The target was a DUF4351 domain-containing protein from Cyanophyceae.

Target sequence: MLDLKTTDITQSRFYQEVVEVGRQEGLQAGLQEGLQTGLQEGLRAGEADLILRQLTRKYGTLTSEVNQQIRALTITELGDLGEALLDFVEISDLETWLSHCGSLS

Starting nanobody, numbered sequentially rather than by an antibody scheme: QVQLQESGGGLVQAGGSLRLSCTTSGFTSLGLRLSWFRQAPGEEREFVGAIYLLIEGTDYADSVKGRFTISRDNAKNTFYLQMNSLKTEDTAVYYCARSRTSYSGGLLKVWGQGTQVTVSS

Modelled complex:
């Protein structure tokens, strides 16, 4: 009776320790993944904001459709647009670029 | 498959108002402008006005400035031509048209089928 109760308690404590270590490791991995995802989205959104400010200075107030399309671009596409817009002359250059690269979301 | 369809035409008395609609579908690019044109019998198509698709702004023919207003409803993919203070000379078939830059750098237009507006005295 004492040995059975002691054995059950020890196995229960060991089991709880293994579960708690797994829970802590899962929480830590989830938190780090969440922070990295948040940083990537923040960098993309910040770059989109900058590009939209530049295009607004160049062409004036953009429509909501253009804003939505630019905010939906990937970080790579935003970088490409940021470089391409330096060569834009007319608003049709932006339309052409968006037609070949971006997608509506 | 219809990419542009006008509606809302009809008979209206001089001094009255009418709102035309242009519903868009099947376009894969934003485009440059959505325009309204009109054509009276025996005449060439005449520019009425346009709304720009990449920048905010509208443009109107002198004959309709102050009487006609172009707007859009992004939720419905629909553009409107509000026509106020109508005159008999506004009688025509009204067309919407959407333009974009072609591969070669020219303009491409897609036309709607037209809607009749008749203004009686």
């Amino acid at each position: 009776m004492l040995d059975l109760k002691t054995t059950d308690i020890t196995q229960s404590r060991f089991y709880q320790e293994v579960v708690e270590v797994g829970r802590q490791e899962g929480l830590q991995a989830g938190l780090q993944e969440g922070l990295q995802t948040g940083l990537q989205e923040g960098l993309r959104a910040g770059e989109a904001d900058l590009i939209l400010r530049q295009l607004t200075r160049k062409y004036g107030t953009l429509t909501s459709e253009v804003n939505q399309q630019i905010r939906a671009l990937t970080i790579t596409e935003l970088g490409d647009l940021g470089e391409a817009l330096l060569d834009f002359v007319e608003i049709s250059d932006l339309e052409t670029w968006l037609s070949h690269c971006g997608s509506l979301s | 498959q219809v990419q542009l369809q006008e509606s809302g035409g009809g008979l209206v008395q001089a001094g009255g108002s009418l709102r035309l609609s242009c519903t868009t579908s099947g376009f894969t690019s934003l485009g440059l402008r959505l325009s309204w044109f009109r054509q009276a019998p025996g005449e060439e198509r005449e520019f009425v006005g346009a709304i720009y698709l990449l920048i905010e702004g509208t443009d109107y023919a002198d004959s309709v400035k102050g009487r006609f207003t172009i707007s859009r409803d992004n939720a419905k993919n629909t553009f409107y031509l509000q026509m106020n203070s109508l005159k008999t000379e506004d009688t025509a078939v009204y067309y919407c048209a959407r333009s974009r830059t072609s591969y070669s750098g020219g303009l491409l237009k897609v036309w709607g089928q037209g809607t009749q507006v008749t203004v009686s005295s």

All structures and all effects of edits were inferred from computational predictions, and none was measured.

The first step combined Ser29→Ala in the binder's CDR1 with Tyr52→Arg in CDR2. Ser29 had rested against target Ser99, while Tyr52 only grazed target Thr63. The variant ranked worse, and the starting sequence remained the working design. No reliable binding pose emerged, so the loss could not be traced to either edit.

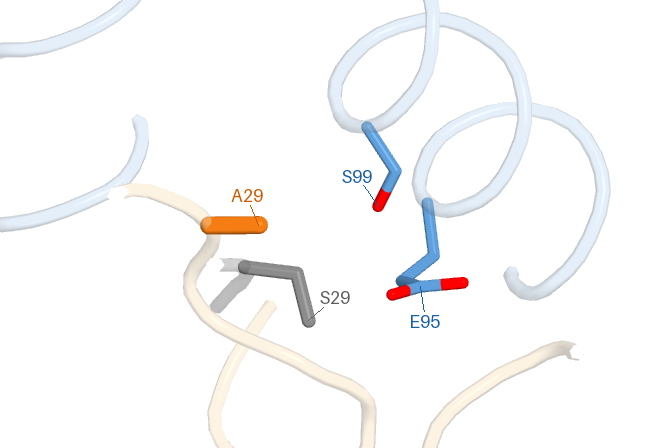
Ser29→Ala is shown with the old side chain in gray, the new one in orange, and target Glu95 and Ser99 in blue. The close-ups each come from a single predicted structure, whose polar contacts are dashed; the description keeps to bonds found in a majority of the models.

Step 2 made Ser102→Asp and Ser104→Gly in CDR3, where neither serine had a stable contact with the target. Predicted affinity rose, and both edits were kept. The new residues also lacked stable contacts, so the interface offered no explanation for the gain.

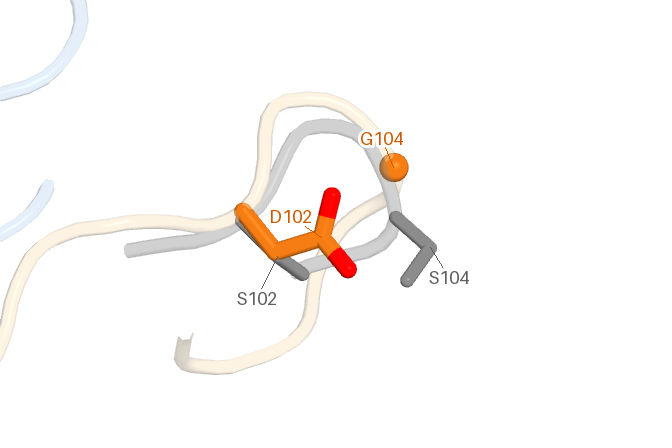
Ser102→Asp and Ser104→Gly are shown, with no target residue close enough to draw.

Step 3 paired Leu30→His in CDR1 with Lys109→Ala in CDR3. Leu30 had lain against target Glu65, Val66 and Gln69, whereas Lys109 had no lasting contact. The pair ranked worse and was dropped. The variant could not be placed with confidence; losing the leucine's nonpolar packing was one possible cause.

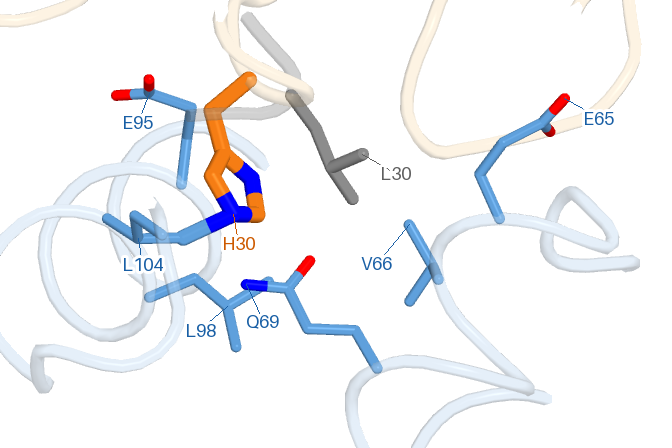
Leu30→His is shown with target residues including Glu65, Val66 and Gln69.

In step 4, Leu107→Glu replaced a CDR3 residue that did not consistently reach the target. This variant ranked better and became the working design. Glu107 formed no stable contact either, and binder Thr101 lost a hydrogen bond to target Thr96, leaving the improvement unexplained.

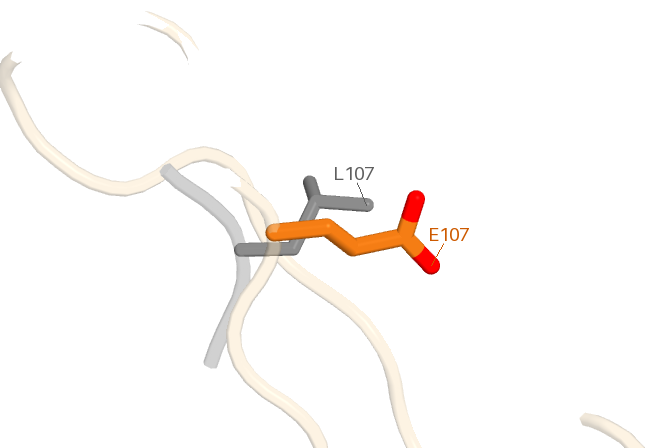
Leu107→Glu is shown, with no target residue within drawing range.

Step 5 introduced Leu30→His alone, replacing a leucine that now touched target Glu65 and Val66. Predicted affinity fell, so leucine stayed. The histidine hydrogen-bonded to target Gln69 and the backbone of target Leu98, and leaned on target Leu98 and Ser99, while binder Ser29 lost its contact with that serine. The new polar bonds apparently did not repay the packing given up.

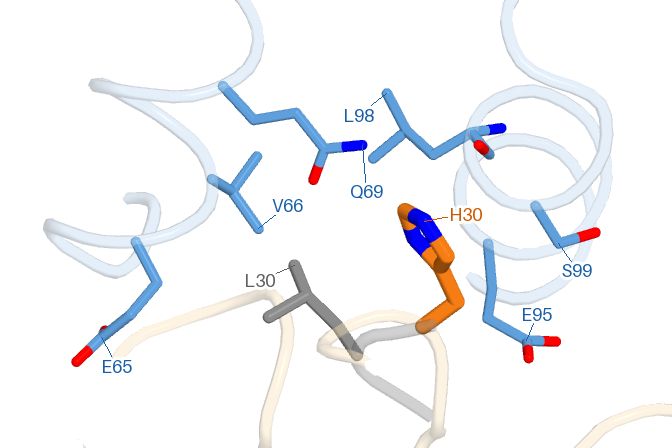
Leu30→His appears with target residues including Val66, Gln69, Leu98 and Ser99.

Step 6 joined Leu30→His to the reversion Asp102→Ser. Of the old residues, only the leucine engaged the target, at Glu65 and Val66. The combination ranked worse and was discarded. His30 again bonded to target Gln69 and settled against target Leu98 and Ser99, while Ser102 made no stable contact. Binder Ser29 and Thr101 parted from target Ser99 and Ser92, respectively. The histidine's shift away from target Val66 probably contributed again.

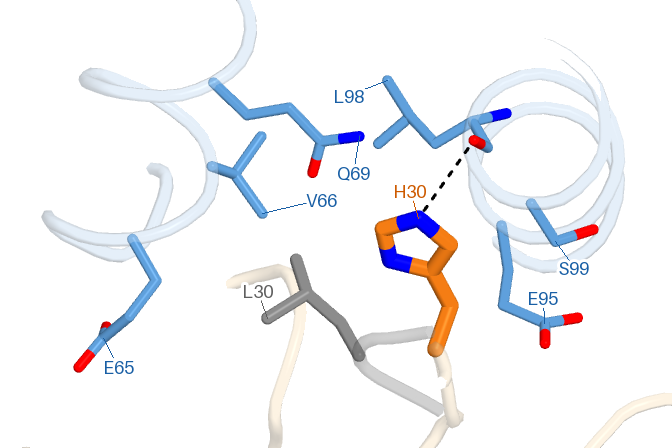
Leu30→His is drawn among target Glu65, Val66, Gln69, Glu95, Leu98 and Ser99.

Step 7 combined Leu30→His with Tyr52→Arg, altering the packing against target Glu65 and Val66 and the glancing contact with target Thr63. Predicted affinity fell sharply, and neither edit was kept. His30 rested only on target Ser99, which binder Ser29 no longer touched, and Arg52 merely brushed target Thr63. Because the loss exceeded that from histidine alone, the arginine probably added a penalty, perhaps by removing aromatic support for the binding loops.

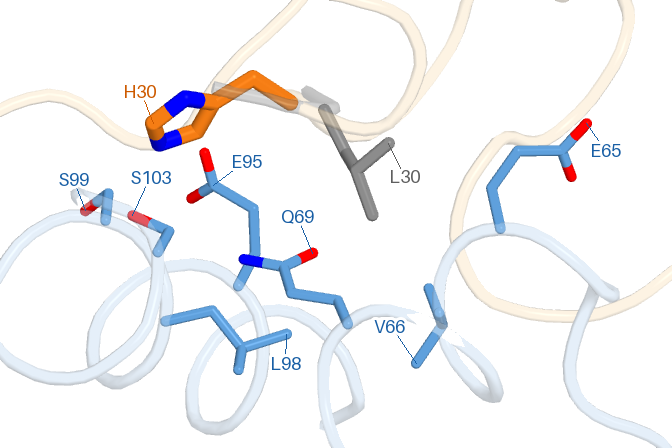
Leu30→His is shown with target residues including Glu65, Val66 and Ser99.

In step 8, Ser99→Asp changed the binder's own Ser99, a CDR3 residue without a persistent target contact. It ranked worse, and serine was retained. The aspartate found no partner on the target, although hydrogen bonds appeared between the binder's Gly31 backbone and target Glu95, and between binder Thr101 and target Thr96. These gains did not account for the decline.

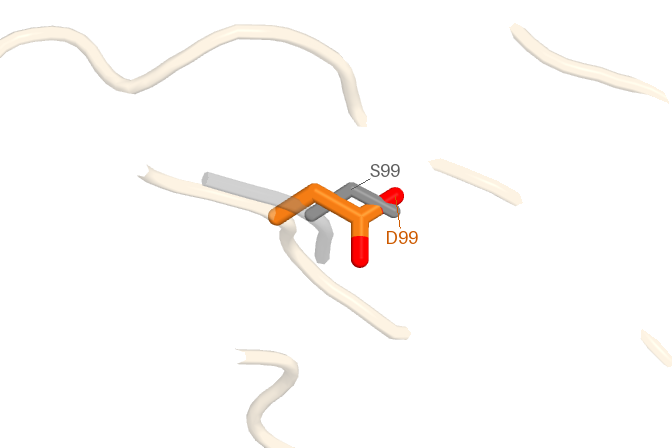
The binder edit Ser99→Asp is shown, with no target residue near enough to include.

Step 9 made two CDR1 edits, Leu30→His and Arg33→Lys. The leucine had sat against target Glu65 and Val66, and the arginine had no stable contact. Predicted affinity fell, leaving the working design unchanged. His30 only skimmed target Gln69, Glu95 and Ser99, Lys33 stayed unengaged, and binder Ser29 lost its hold on target Ser99. Looser CDR1 packing was the likely cost.

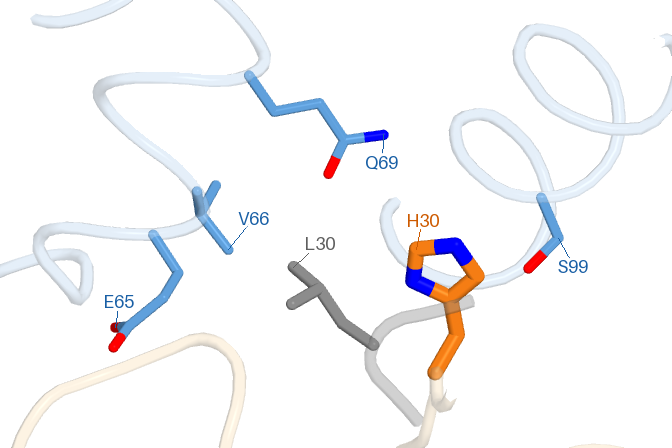
Leu30→His appears beside target Glu65, Val66, Gln69 and Ser99.

Step 10 paired Ser29→Asp with Ile55→Tyr in CDR2. Ser29 had touched target Ser99, and Ile55 had nestled against target Tyr59 and Ile91. The variant ranked far worse and was set aside. It had no dependable pose. Tyrosine may have been too bulky for the hydrophobic patch, or aspartate may have been repelled by nearby target Glu95.

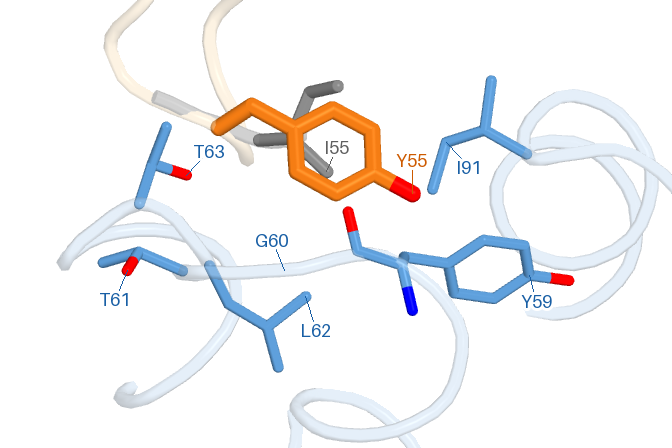
Ile55→Tyr is overlaid on the working design's pose, with target residues including Tyr59 and Ile91.

Step 11 brought together Leu30→His, Leu34→Asp and Leu54→Met. Leu30 had contacted target Glu65 and Val66, and Leu34 had no steady partner. Leu54, in CDR2, had formed a backbone-to-backbone hydrogen bond with target Thr63 and fitted against target Val66, Ile91, Leu94 and Glu95. Predicted affinity rose, and all three edits were carried forward.

Met54 preserved the leucine's contacts, and Asp34 made no stable one. His30 now hydrogen-bonded to target Gln69 while keeping the packing against target Glu65 and Val66. Binder Ser29 and the Gly31 backbone gained hydrogen bonds to target Glu95, as the binder's Thr101 backbone lost its bond to that residue. Since histidine alone had ranked worse, one or both companion edits presumably mattered. Flexible methionine might have let the histidine settle beside it on target Val66, but no variant separated its effect from that of Asp34.

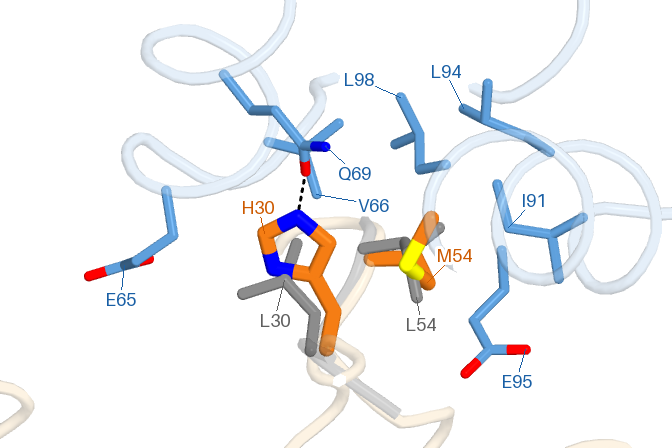
Leu54→Met and Leu30→His are shown with target residues including Glu65, Val66, Gln69, Ile91 and Leu94.

Step 12 combined Ile55→Ala with Thr101→Asp. Ile55 had lain against target Tyr59 and Ile91, while Thr101 in CDR3 lightly touched target Ser92, Glu95 and Thr96. The pair ranked far worse and was rejected. No confident complex was obtained. Alanine may have left the hydrophobic patch uncovered, and aspartate may have put negative charge too near target Glu95.

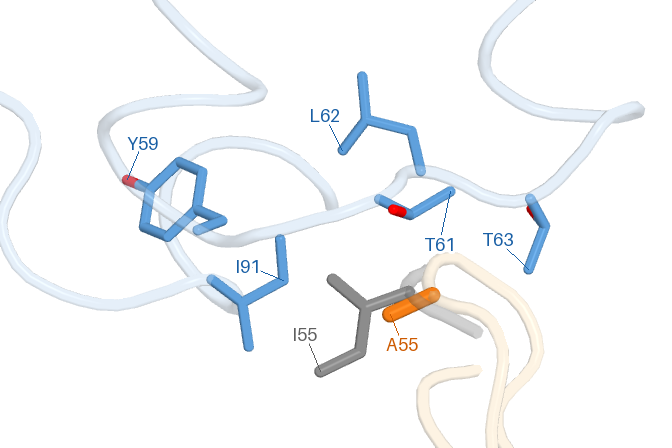
Ile55→Ala is superimposed on the working design's pose, with target Tyr59, Thr61, Leu62, Thr63 and Ile91.

In step 13, Glu56→Asn replaced a CDR2 residue that lay along target Thr61 and Thr63 and shared a backbone hydrogen bond with the former. A large fall in predicted affinity followed, so glutamate stayed. Asn56 kept the backbone bond but lost the packing, and binder His30 slipped off target Val66. The shorter, neutral side chain seemed unable to cover this target loop, although loss of charge could also have mattered.

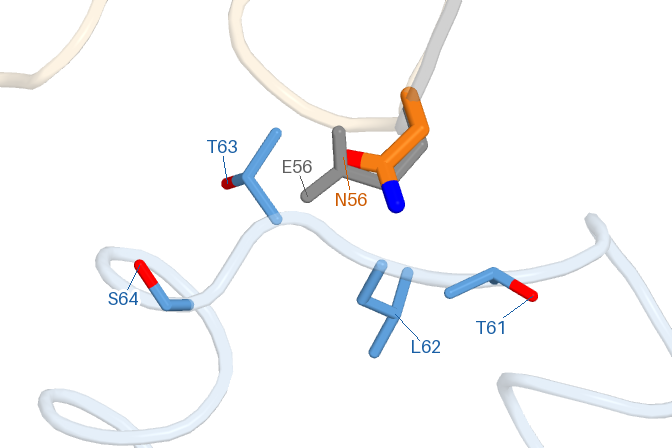
Glu56→Asn is shown beside target Thr61, Leu62, Thr63 and Ser64.

Step 14 made Leu32→Thr in CDR1, where the leucine had pressed against target Ser92 and Glu95. This ranked far worse and was not retained. Thr32 reached only target Glu95, and the binder's Gly31 backbone lost its hydrogen bond to that residue. Leucine's longer nonpolar side chain probably both covered the helix surface and steadied the neighboring backbone.

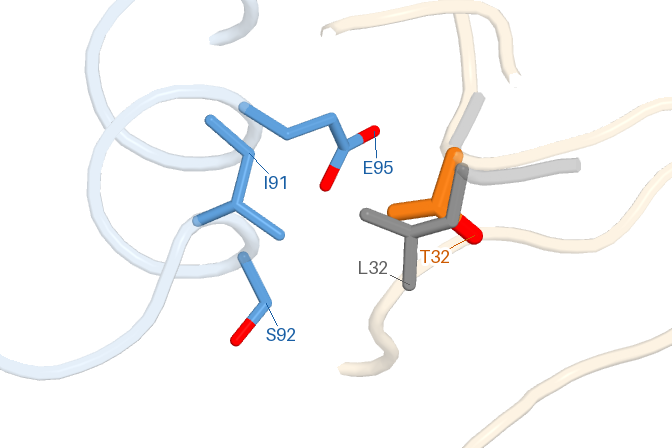
Leu32→Thr appears with target Ile91, Ser92 and Glu95.

Step 15 comprised His30→Tyr, Met54→Tyr and Tyr103→Leu. His30 had engaged target Glu65, Val66 and Gln69; Met54 had contacted target Thr63, Val66, Ile91, Leu94 and Glu95; and Tyr103 in CDR3 had rested on target Thr96. Predicted affinity fell steeply, and the edits were discarded. The pose was uncertain. Two large rings may have crowded the surface around target Val66, but no single edit could be blamed.

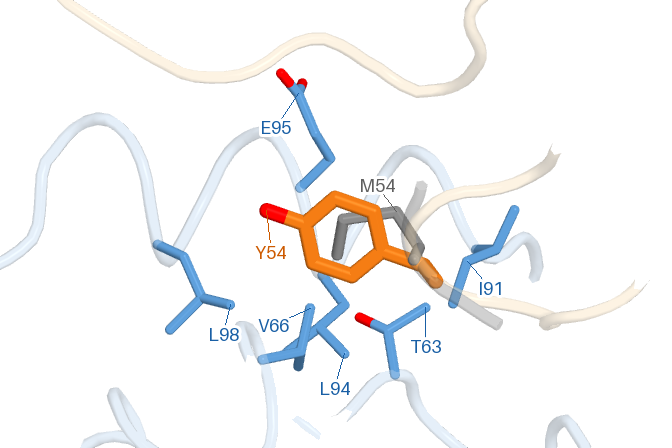
Met54→Tyr is laid onto the working design's pose, with target residues including Val66, Ile91 and Leu94.

Step 16 introduced Ser29→Gln, Ile55→Tyr and Glu56→Met. Ser29 had bonded to target Glu95 and touched target Ser99, Ile55 had met target Tyr59 and Ile91, and Glu56 had followed target Thr61 and Thr63. The variant ranked far worse and was dropped. It yielded no trustworthy pose. The tyrosine shared with step 10 was a plausible cause, although it was never tested alone.

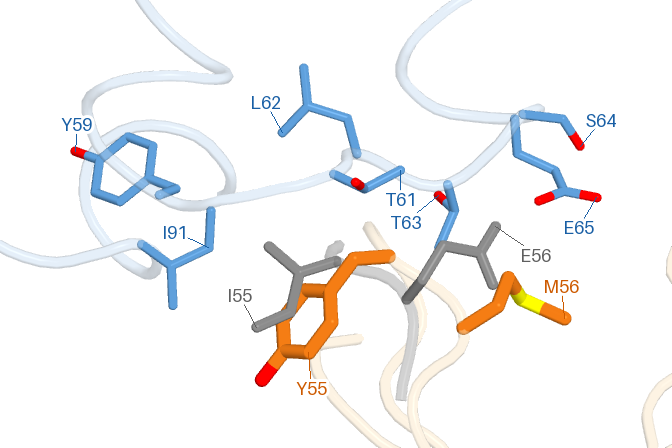
Ile55→Tyr and Glu56→Met are overlaid on the working design's pose, with target residues including Tyr59, Thr61, Thr63 and Ile91.

In step 17, Gly31→Gln added a side chain to the CDR1 residue whose backbone hydrogen-bonded to target Glu95. Predicted affinity fell greatly, so glycine remained. The binder could no longer be positioned reliably. The loop may have needed glycine's small size, or its unusual backbone freedom, to approach the helix.

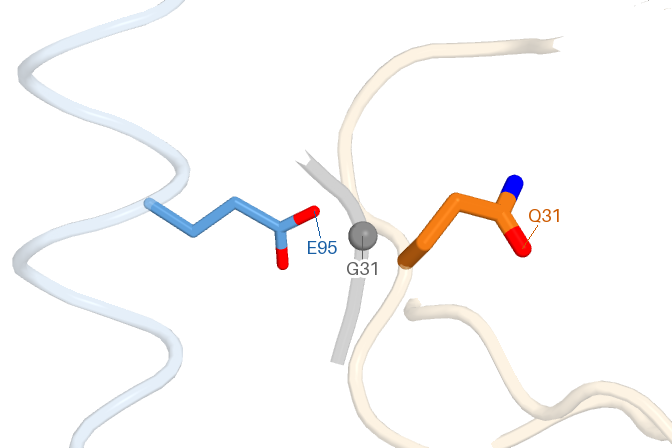
Gly31→Gln is shown next to target Glu95.

Step 18 paired Gly31→Val with Leu32→Thr. Both old residues had engaged target Glu95, and the leucine also touched target Ser92. The pair ranked far worse and was rejected. No confident pose resulted. Thr32 had already been costly alone, so valine's share was unclear, though the result fitted a preference for glycine.

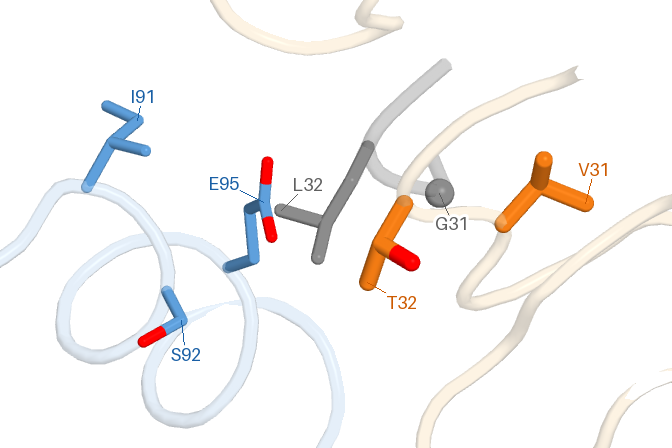
Gly31→Val and Leu32→Thr are drawn with target Ile91, Ser92 and Glu95.

The best design overall came from step 11 and carried Leu30→His, Leu34→Asp, Leu54→Met, Ser102→Asp, Ser104→Gly and Leu107→Glu. It ranked far better than the start, and its interface was predicted with moderate confidence.

Final nanobody: QVQLQESGGGLVQAGGSLRLSCTTSGFTSHGLRDSWFRQAPGEEREFVGAIYLMIEGTDYADSVKGRFTISRDNAKNTFYLQMNSLKTEDTAVYYCARSRTDYGGGELKVWGQGTQVTVSS

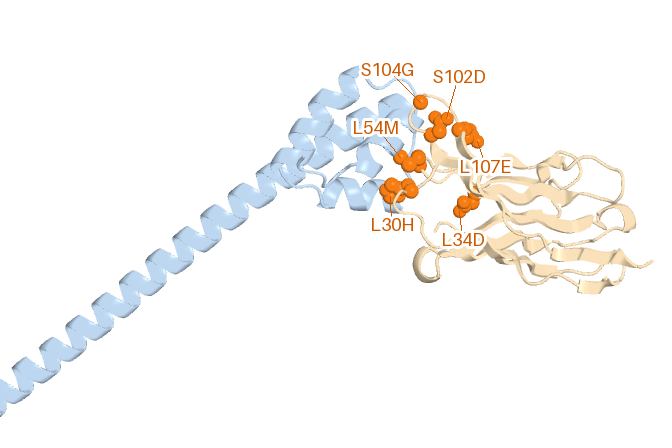
The whole final complex is shown with the target in pale blue, the binder in pale orange, and side chains that differ from the start as orange spheres.

The predictions favored an interface carried mainly by CDR1 and CDR2. In CDR2, the backbone of binder residues 53, 54 and 56 bonded to the target loop at Thr61 and Thr63. The favored side chains were nonpolar and nonaromatic at position 54, against target Val66, Ile91 and Leu94, isoleucine at 55, against target Tyr59 and Ile91, and the long glutamate at 56. In CDR1, a small hydrogen-bonding Ser29, Gly31 and a full-sized Leu32 gathered around target Glu95. Position 30 did best when it covered target Glu65 and Val66, which histidine achieved only alongside Asp34 and Met54. Binder Asn74 and Tyr103 added contacts with target Glu65 and Thr96, respectively, while the CDR3 edits at 102 and 104 (together) and at 107 were favored without stable contacts.

The predictions disfavored enlarging binder Gly31, shortening Leu32 or Glu56, introducing His30 alone, and placing aspartate at binder position 99. Combined edits also argued, less directly, against arginine at 52, tyrosine at 54 or 55, and alanine at 55. Extra hydrogen bonds did not by themselves raise predicted affinity, and every retained step preserved the nonpolar packing on target Val66 and Ile91.